Researcher: What is the target?

Modeller: It is pyridoxamine 5'-phosphate oxidase from Actinomycetes, possibly just one domain, and the binder is a nanobody. The structures and outcomes discussed here are a model's predictions, plausible but never measured.

Researcher: These are the sequences, each numbered sequentially along its chain.

Target: MATWAEFTAEQPDMAAFVESRFAADRHALIATLRRDGAPRISGVEPDFLDGELWAGMMPNSLKSRDLRRDSRFALHCMSTTASMTEAGDAKISGTAEFWNNKDDYLKNLFDRTGWQPEPEEIDLFRFDVTEVVQITVEGDEMAVLSWHEGKGTRRVSKK

Starting nanobody: QVQLQESGGGLVQAGGSLRLSCAASGHIFSIDDSGWFRQAPGKEREFVGAINSMGFLKSYADSVKDRFTISRDNAKNTVYLEMNNLKPEDTAVYYCAAPDRNGKKAHVEESWAYWGQGTQVTVSS

In silico complex, binder last:
Amino acid sequence: MATWAEFTAEQPDMAAFVESRFAADRHALIATLRRDGAPRISGVEPDFLDGELWAGMMPNSLKSRDLRRDSRFALHCMSTTASMTEAGDAKISGTAEFWNNKDDYLKNLFDRTGWQPEPEEIDLFRFDVTEVVQITVEGDEMAVLSWHEGKGTRRVSKK
Amino acid sequence: QVQLQESGGGLVQAGGSLRLSCAASGHIFSIDDSGWFRQAPGKEREFVGAINSMGFLKSYADSVKDRFTISRDNAKNTVYLEMNNLKPEDTAVYYCAAPDRNGKKAHVEESWAYWGQGTQVTVSS
Repeated sequence: MATWAEFTAEQPDMAAFVESRFAADRHALIATLRRDGAPRISGVEPDFLDGELWAGMMPNSLKSRDLRRDSRFALHCMSTTASMTEAGDAKISGTAEFWNNKDDYLKNLFDRTGWQPEPEEIDLFRFDVTEVVQITVEGDEMAVLSWHEGKGTRRVSKK
Repeated sequence: QVQLQESGGGLVQAGGSLRLSCAASGHIFSIDDSGWFRQAPGKEREFVGAINSMGFLKSYADSVKDRFTISRDNAKNTVYLEMNNLKPEDTAVYYCAAPDRNGKKAHVEESWAYWGQGTQVTVSS
């Protein structure tokens, strides 16, 4: 596993593109695993803070329970247009760490946003990454950049 | 489009309580994050409080903290502002607001894209 900061240090241009896609709409989709291994898709608001990737969730929500049982996740940014050719897509996969010591995060959250949850009013996760995918369209081809921890970045173009 | 409608304003004596409601109206939209602002005569509009779409993140201006409570009922697409221990300085037109997809700072007016028409709250001494 790599932290988002470690990924960013290895792939700064790709990290900047991915962050821009998740910033274009504060909502994203997260895939988590139910107890029987079936997929769950839910809304989430990812938060890139000081080089790390975070998300807060309603306490004891279904997605929070899923991640606390099986930490594997996948994130997809929201589309902001009818066409991928204008903005592209970004996907992040890895594992989520349930974060018990929330004090520093919540202070920074307040300073940046004004939100003031008490610690028991939020389940907090730090997301570590194993795969990051960037998808753009260049001319008549779809360019897929995929980074895997320990394997670097591959580029594949498709029609 | 999203339309927001406040209700529940009125005249109340100091020390009293009042509950404002903000309902989203529109074809199929539900309430996103919701903010409350107020504007007293001769003053700039100021932040009162906010609640996120899921109801677990909240924020309040210092002047109303511990007296005002924001809650929501997503089944009814309605957000509530419960105002207790009201003071004459709480007299204002109260507005509810919703962000677009880019709103990030709950206490900053520029983060809110959609606004109601406002409801008058008057607190007599």

Where is the site?

Modeller: It is mostly loops, including target D25 to H27 and G114 to P117, beside a strand carrying target G56 and M57. Each design is compared with the reference, the best so far, initially the starting nanobody.

Researcher: What does I31T do in CDR1?

Modeller: It is predicted to be tolerated, and the reference stays. Isoleucine makes no steady contact and threonine only grazes target H27, so this position seems peripheral.

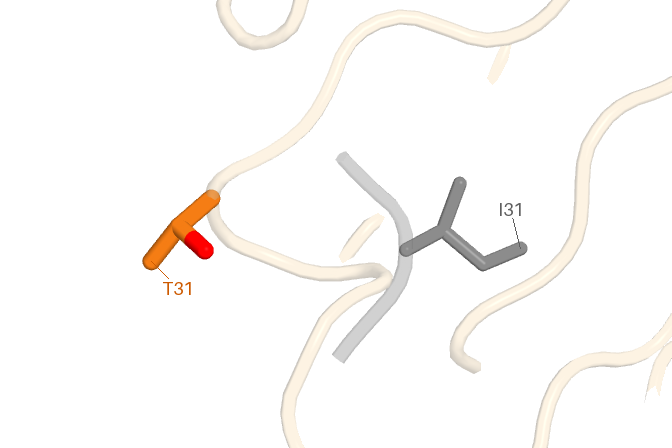
I31T, with the old binder overlaid on the new pose, shows the old side chain in gray and the new in orange, with no target residue (otherwise blue) near enough to draw. Throughout, dashed lines are the polar contacts of just the one model drawn; the text follows the consensus of the predictions, so the two can differ.

Researcher: And I51L, F56M and L57Y in CDR2?

Modeller: That design is predicted to be damaging and is dropped. Position 51 only brushes target W115 either way. Binder F56 lies against target G56, M57, M58 and I122, and methionine loses I122. Tyrosine keeps leucine's contacts with target W115 and P117 and adds L109 and I122, but CDR3 loses contacts with target D25 and R26. No single mutation can be blamed.

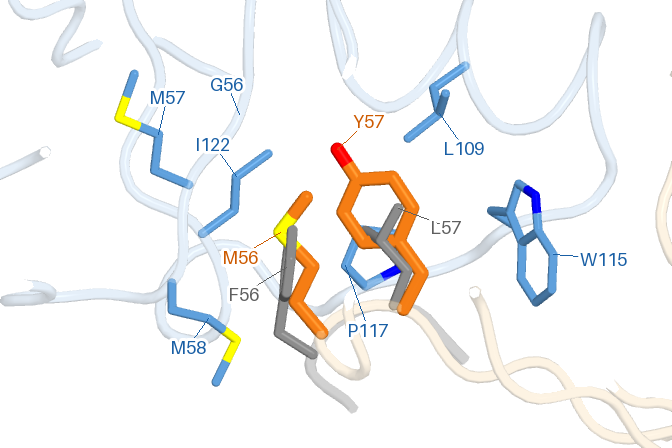
F56M and L57Y are shown with target G56, M57, M58, L109, W115, P117 and I122.

Researcher: What about N52D in CDR2 with K104R in CDR3?

Modeller: The pair is predicted to be severely damaging and is discarded. Binder N52 rests on target W115, while K104 hardly reaches target T113. No reliable pose emerges afterwards. A charge beside the tryptophan may be costly, though the mutations are not separated.

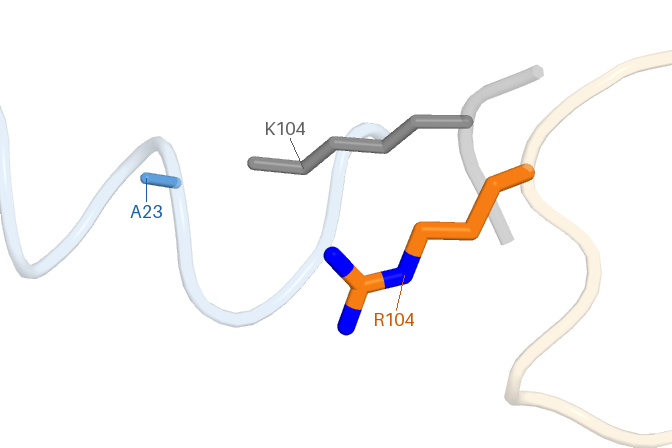
K104R is shown with target A23.

Researcher: And N52K alone?

Modeller: It is predicted to be damaging, so asparagine stays. Lysine keeps the contact with target W115 and forms a salt bridge with target E45, but approaches the positive target R26, and binder L57 slips off W115. With acidic and basic neighbours both close, a neutral residue may fit best.

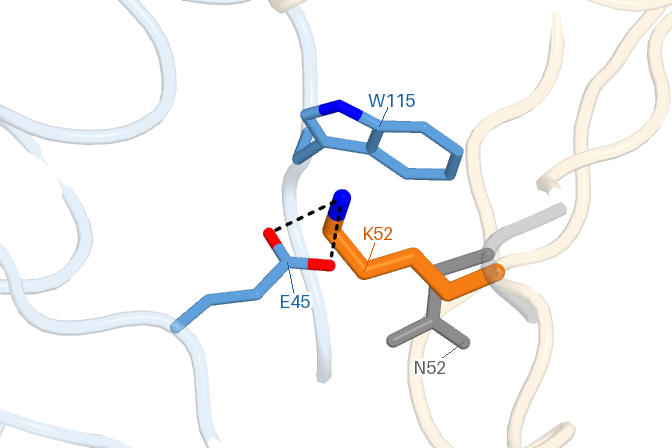
N52K is shown with target E45 and W115.

Researcher: What does V108I do in CDR3?

Modeller: The prediction is that it is tolerated, leaving the reference unchanged. Neither side chain steadily touches the target, which probably explains why.

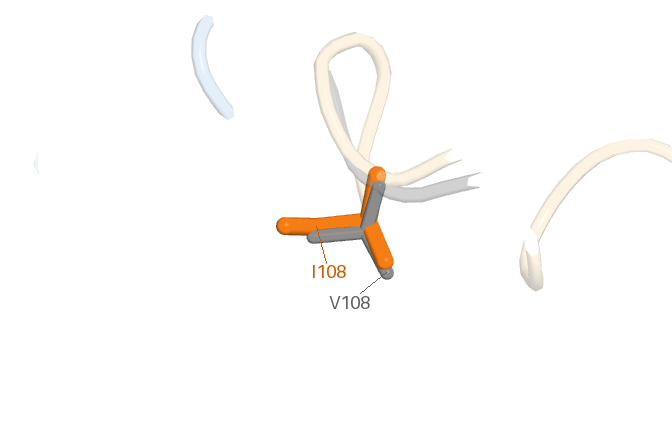
V108I is shown with no target residue near enough to draw.

Researcher: How do I51S and S59F fare in CDR2?

Modeller: They are predicted to be severely damaging and are not kept. Binder I51 scarcely meets the target, but S59 hydrogen-bonds to the backbone of target G114 and sits against W115. The new pose is uncertain. Phenylalanine cannot make that bond, although shrinking I51 could also unsettle the nanobody's core.

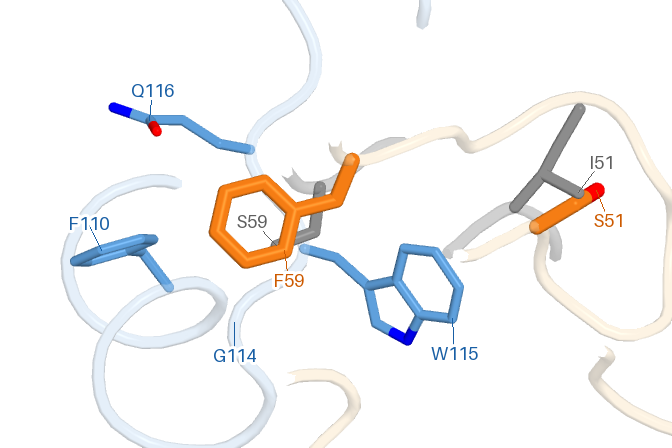
S59F and I51S are shown with target F110, G114, W115 and Q116.

Researcher: And A50T, F56N and S59N, all in CDR2?

Modeller: This design is also predicted to be severely damaging and is dropped. No dependable pose remains. Binder A50 and S59 both touch target W115, so larger replacements may crowd it, while asparagine at 56 gives up the ring that covers a hydrophobic patch.

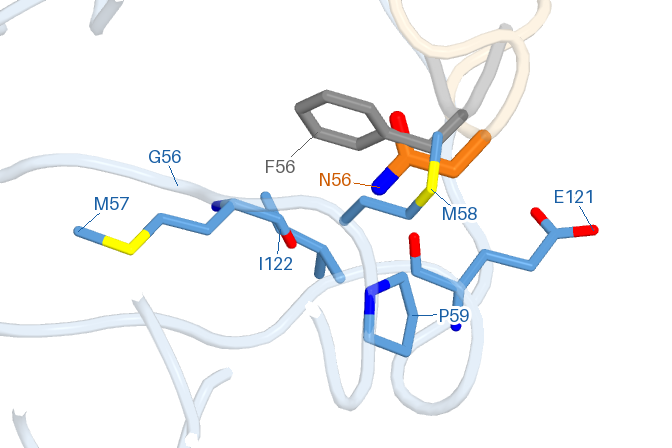
F56N, overlaid on the earlier pose, is shown with target G56, M57, M58, P59, E121 and I122.

Researcher: What about F56W and S59I, with R101N in CDR3?

Modeller: Together they are predicted to be severely damaging, so the reference stands. Binder R101 lies against target D25 and shares a backbone hydrogen bond with R26. The model cannot place the variant reliably. Added bulk at 56, the missing hydroxyl at 59 or the lost charge at 101 could each contribute.

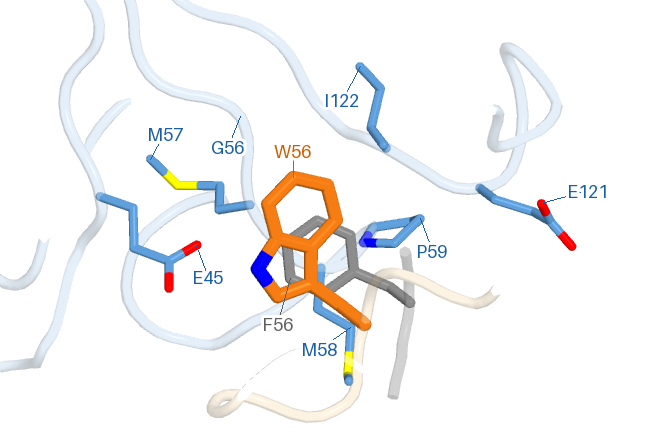
F56W is shown with target E45, G56, M57, M58, P59, E121 and I122.

Researcher: And K104L?

Modeller: It is predicted to be tolerated, but is not adopted. Both side chains merely skim target T113. CDR2 gains contacts with target G43 to E45 while CDR3 loses some with D25 and R26, perhaps an even trade.

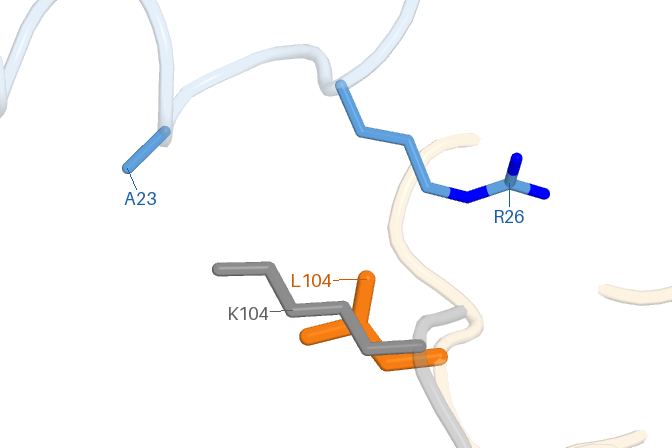
K104L is shown with target A23 and R26.

Researcher: What about F56Y and S59D, with G103T in CDR3?

Modeller: The combination is predicted to be damaging and is set aside. Tyrosine keeps phenylalanine's contacts, and position 103 loses a faint touch on target R26. Aspartate stays against target W115 but loses serine's bond to G114, and the backbone bond between binder K58 and target Q116 disappears. A looser grip on that loop is a plausible cause.

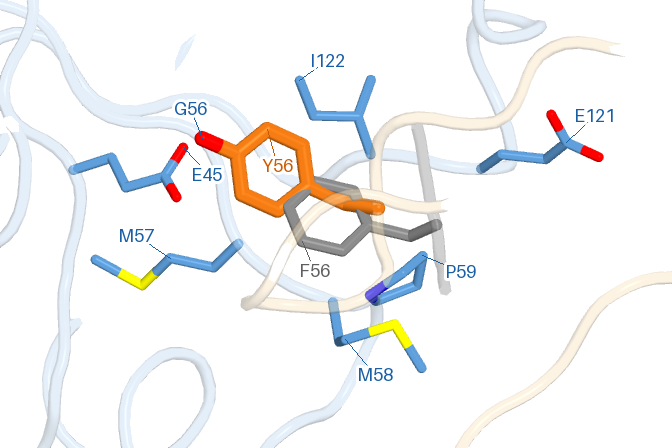
F56Y is shown with target E45, G56, M57, M58, P59, E121 and I122.

Researcher: And D33G in CDR1, S59I, and N102Q in CDR3?

Modeller: They are predicted to be severely damaging and are discarded. Binder D33 forms a salt bridge with target R26, and N102 lightly brushes target A23 to R26. With that charge and the serine hydroxyl removed, no trustworthy pose appears. Every design replacing S59 fares worse, though none changes it alone.

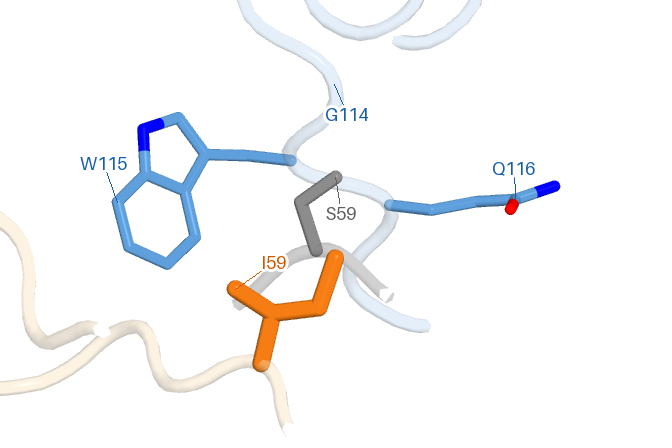
S59I is shown with target G114, W115 and Q116.

Researcher: What does K58I do in CDR2?

Modeller: Even alone, it is predicted to be severely damaging, so lysine stays. Binder K58 bonds to target Q116 backbone to backbone, which isoleucine could in principle also do, yet the pose becomes unreliable. The contacts do not explain this.

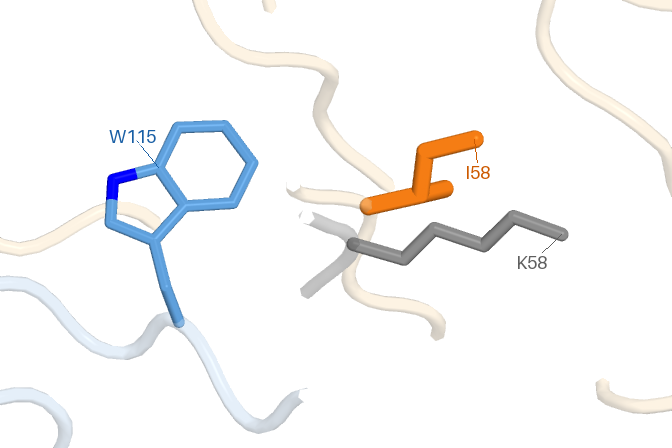
K58I is shown with target W115.

Researcher: What about K105R and A106V in CDR3?

Modeller: The pair is predicted to be advantageous and becomes the reference. Arginine keeps lysine's contact with target R112 and adds hydrogen bonds to the backbone of D111 and R112. Valine retains alanine's backbone bond to target T113 and contact with W115, and also covers G114. Binder Y60 gains a backbone bond to target Q116. Either mutation may help by fitting this stretch more closely.

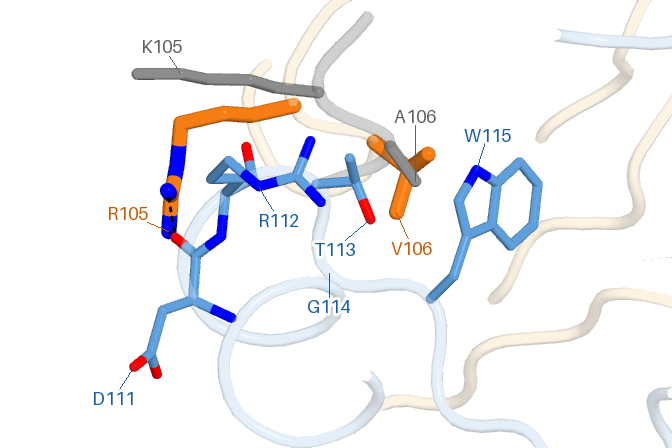
A106V and K105R are shown with target D111, R112, T113, G114 and W115.

Researcher: And H107R, next along CDR3?

Modeller: It is predicted to be advantageous and is carried forward. In the current reference, histidine only grazes target G114. Arginine lies against target F110 and G114 and hydrogen-bonds to Q116, which binder S59 now bonds to as well. Its length and polar tip probably supply the missing reach.

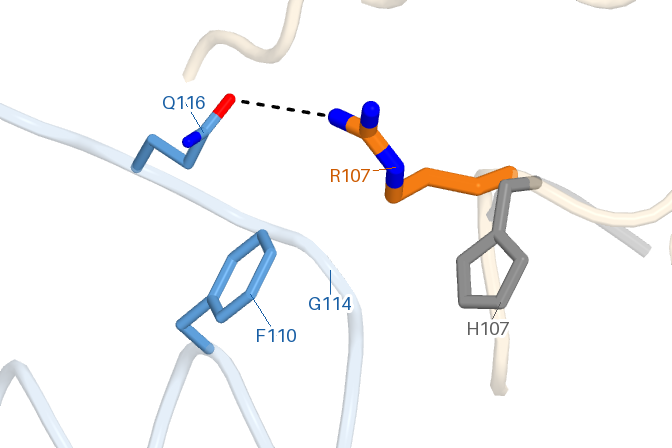
H107R is shown with target F110, G114 and Q116.

Researcher: How do M54T and K58Y in CDR2 fare with R107F?

Modeller: They are predicted to be severely damaging, and the reference holds. Binder M54 rests on target G43 and V44, while K58 and R107 both bond to target Q116. The variant finds no convincing pose. It alters two positions already shown to matter singly, so threonine's share is unknown.

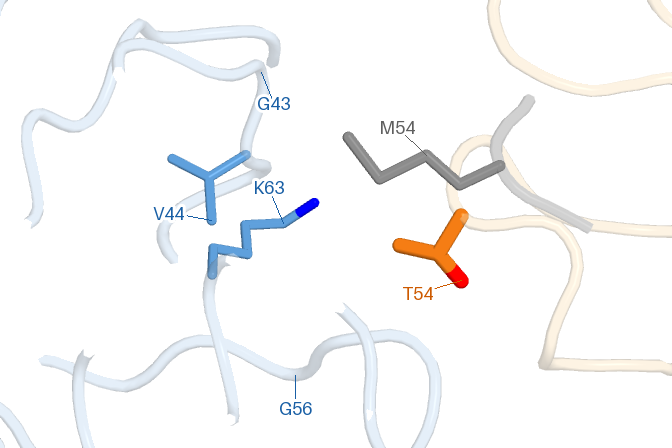
M54T, overlaid on the earlier pose, is shown with target G43, V44, G56 and K63.

Researcher: What about M54E, with P99L and G103E in CDR3?

Modeller: This design is predicted to be advantageous and becomes the reference. Binder E54 trades methionine's packing for a salt bridge with target K63. L99, unlike proline, just reaches target R26, and E103 turns glycine's faint contact into a backbone hydrogen bond with R26. Binder N102 and K104 also engage R26, though R105 loses its hydrogen bonds. Acidic residues plausibly suit these basic neighbours, but no mutation is isolated.

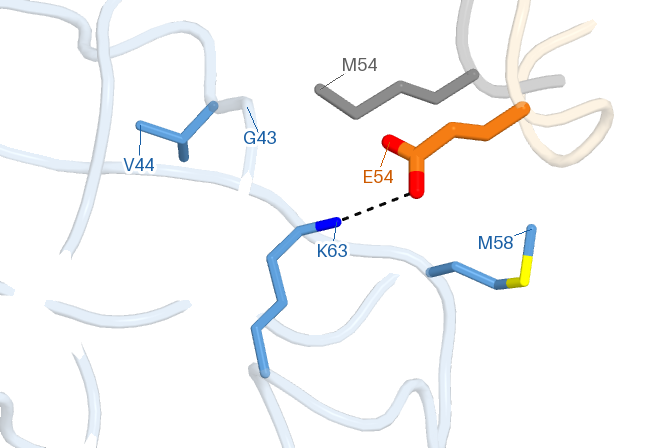
M54E is shown with target G43, V44, M58 and K63.

Researcher: And I51L, E54R and F56Y?

Modeller: The set is predicted to be damaging and is dropped. Position 51 still only brushes target W115, and tyrosine keeps its packing while bonding to the backbone of target G56. Arginine gives up target K63 for a salt bridge with E45, a hydrogen bond to H27 and packing on G43 and V44. Binder Y60 loses its bond to target Q116. The new contacts apparently do not repay the losses.

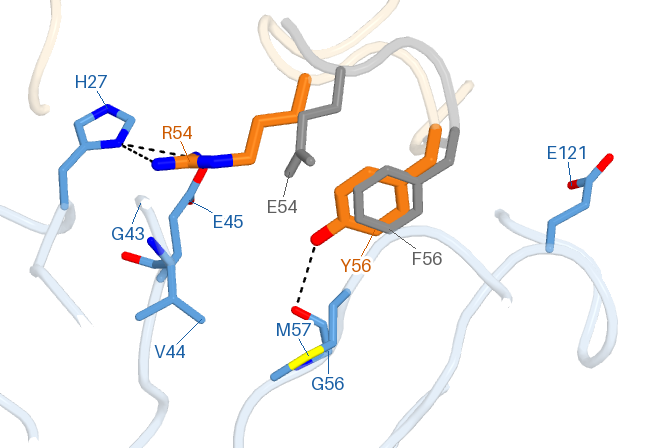
F56Y and E54R are shown with target H27, G43, V44, E45, G56, M57 and E121.

Researcher: Which design is best overall?

Modeller: The one carrying M54E, P99L, G103E, K105R, A106V and H107R. It is predicted to be far better than the start, with a confidently modelled interface.

Its sequence: QVQLQESGGGLVQAGGSLRLSCAASGHIFSIDDSGWFRQAPGKEREFVGAINSEGFLKSYADSVKDRFTISRDNAKNTVYLEMNNLKPEDTAVYYCAALDRNEKRVRVEESWAYWGQGTQVTVSS

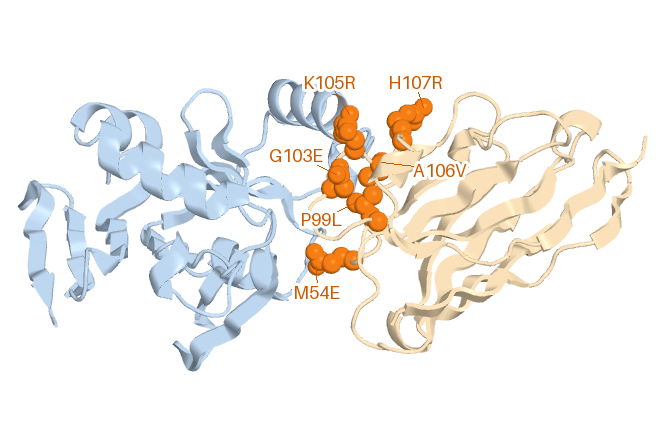
The whole final complex is shown with the target pale blue, the binder pale orange and the changed side chains as orange spheres.

Researcher: What does this target want from a binder?

Modeller: The predictions favor a close wrap around target T113 to P117. That means small A50 and S59, neutral N52, hydrophobic L57 and V106, a long polar R107, and backbone bonds from K58 and Y60. They favor binder F56 on target M57, M58 and I122, acidic D33 and E54 facing target R26 and K63, and R101 paired with target D25, its CDR3 neighbours bonding along that loop. They argue against charging binder position 52 or replacing K58 and, with less direct evidence, against replacing S59 or F56. Extra contacts alone do not ensure a better predicted design.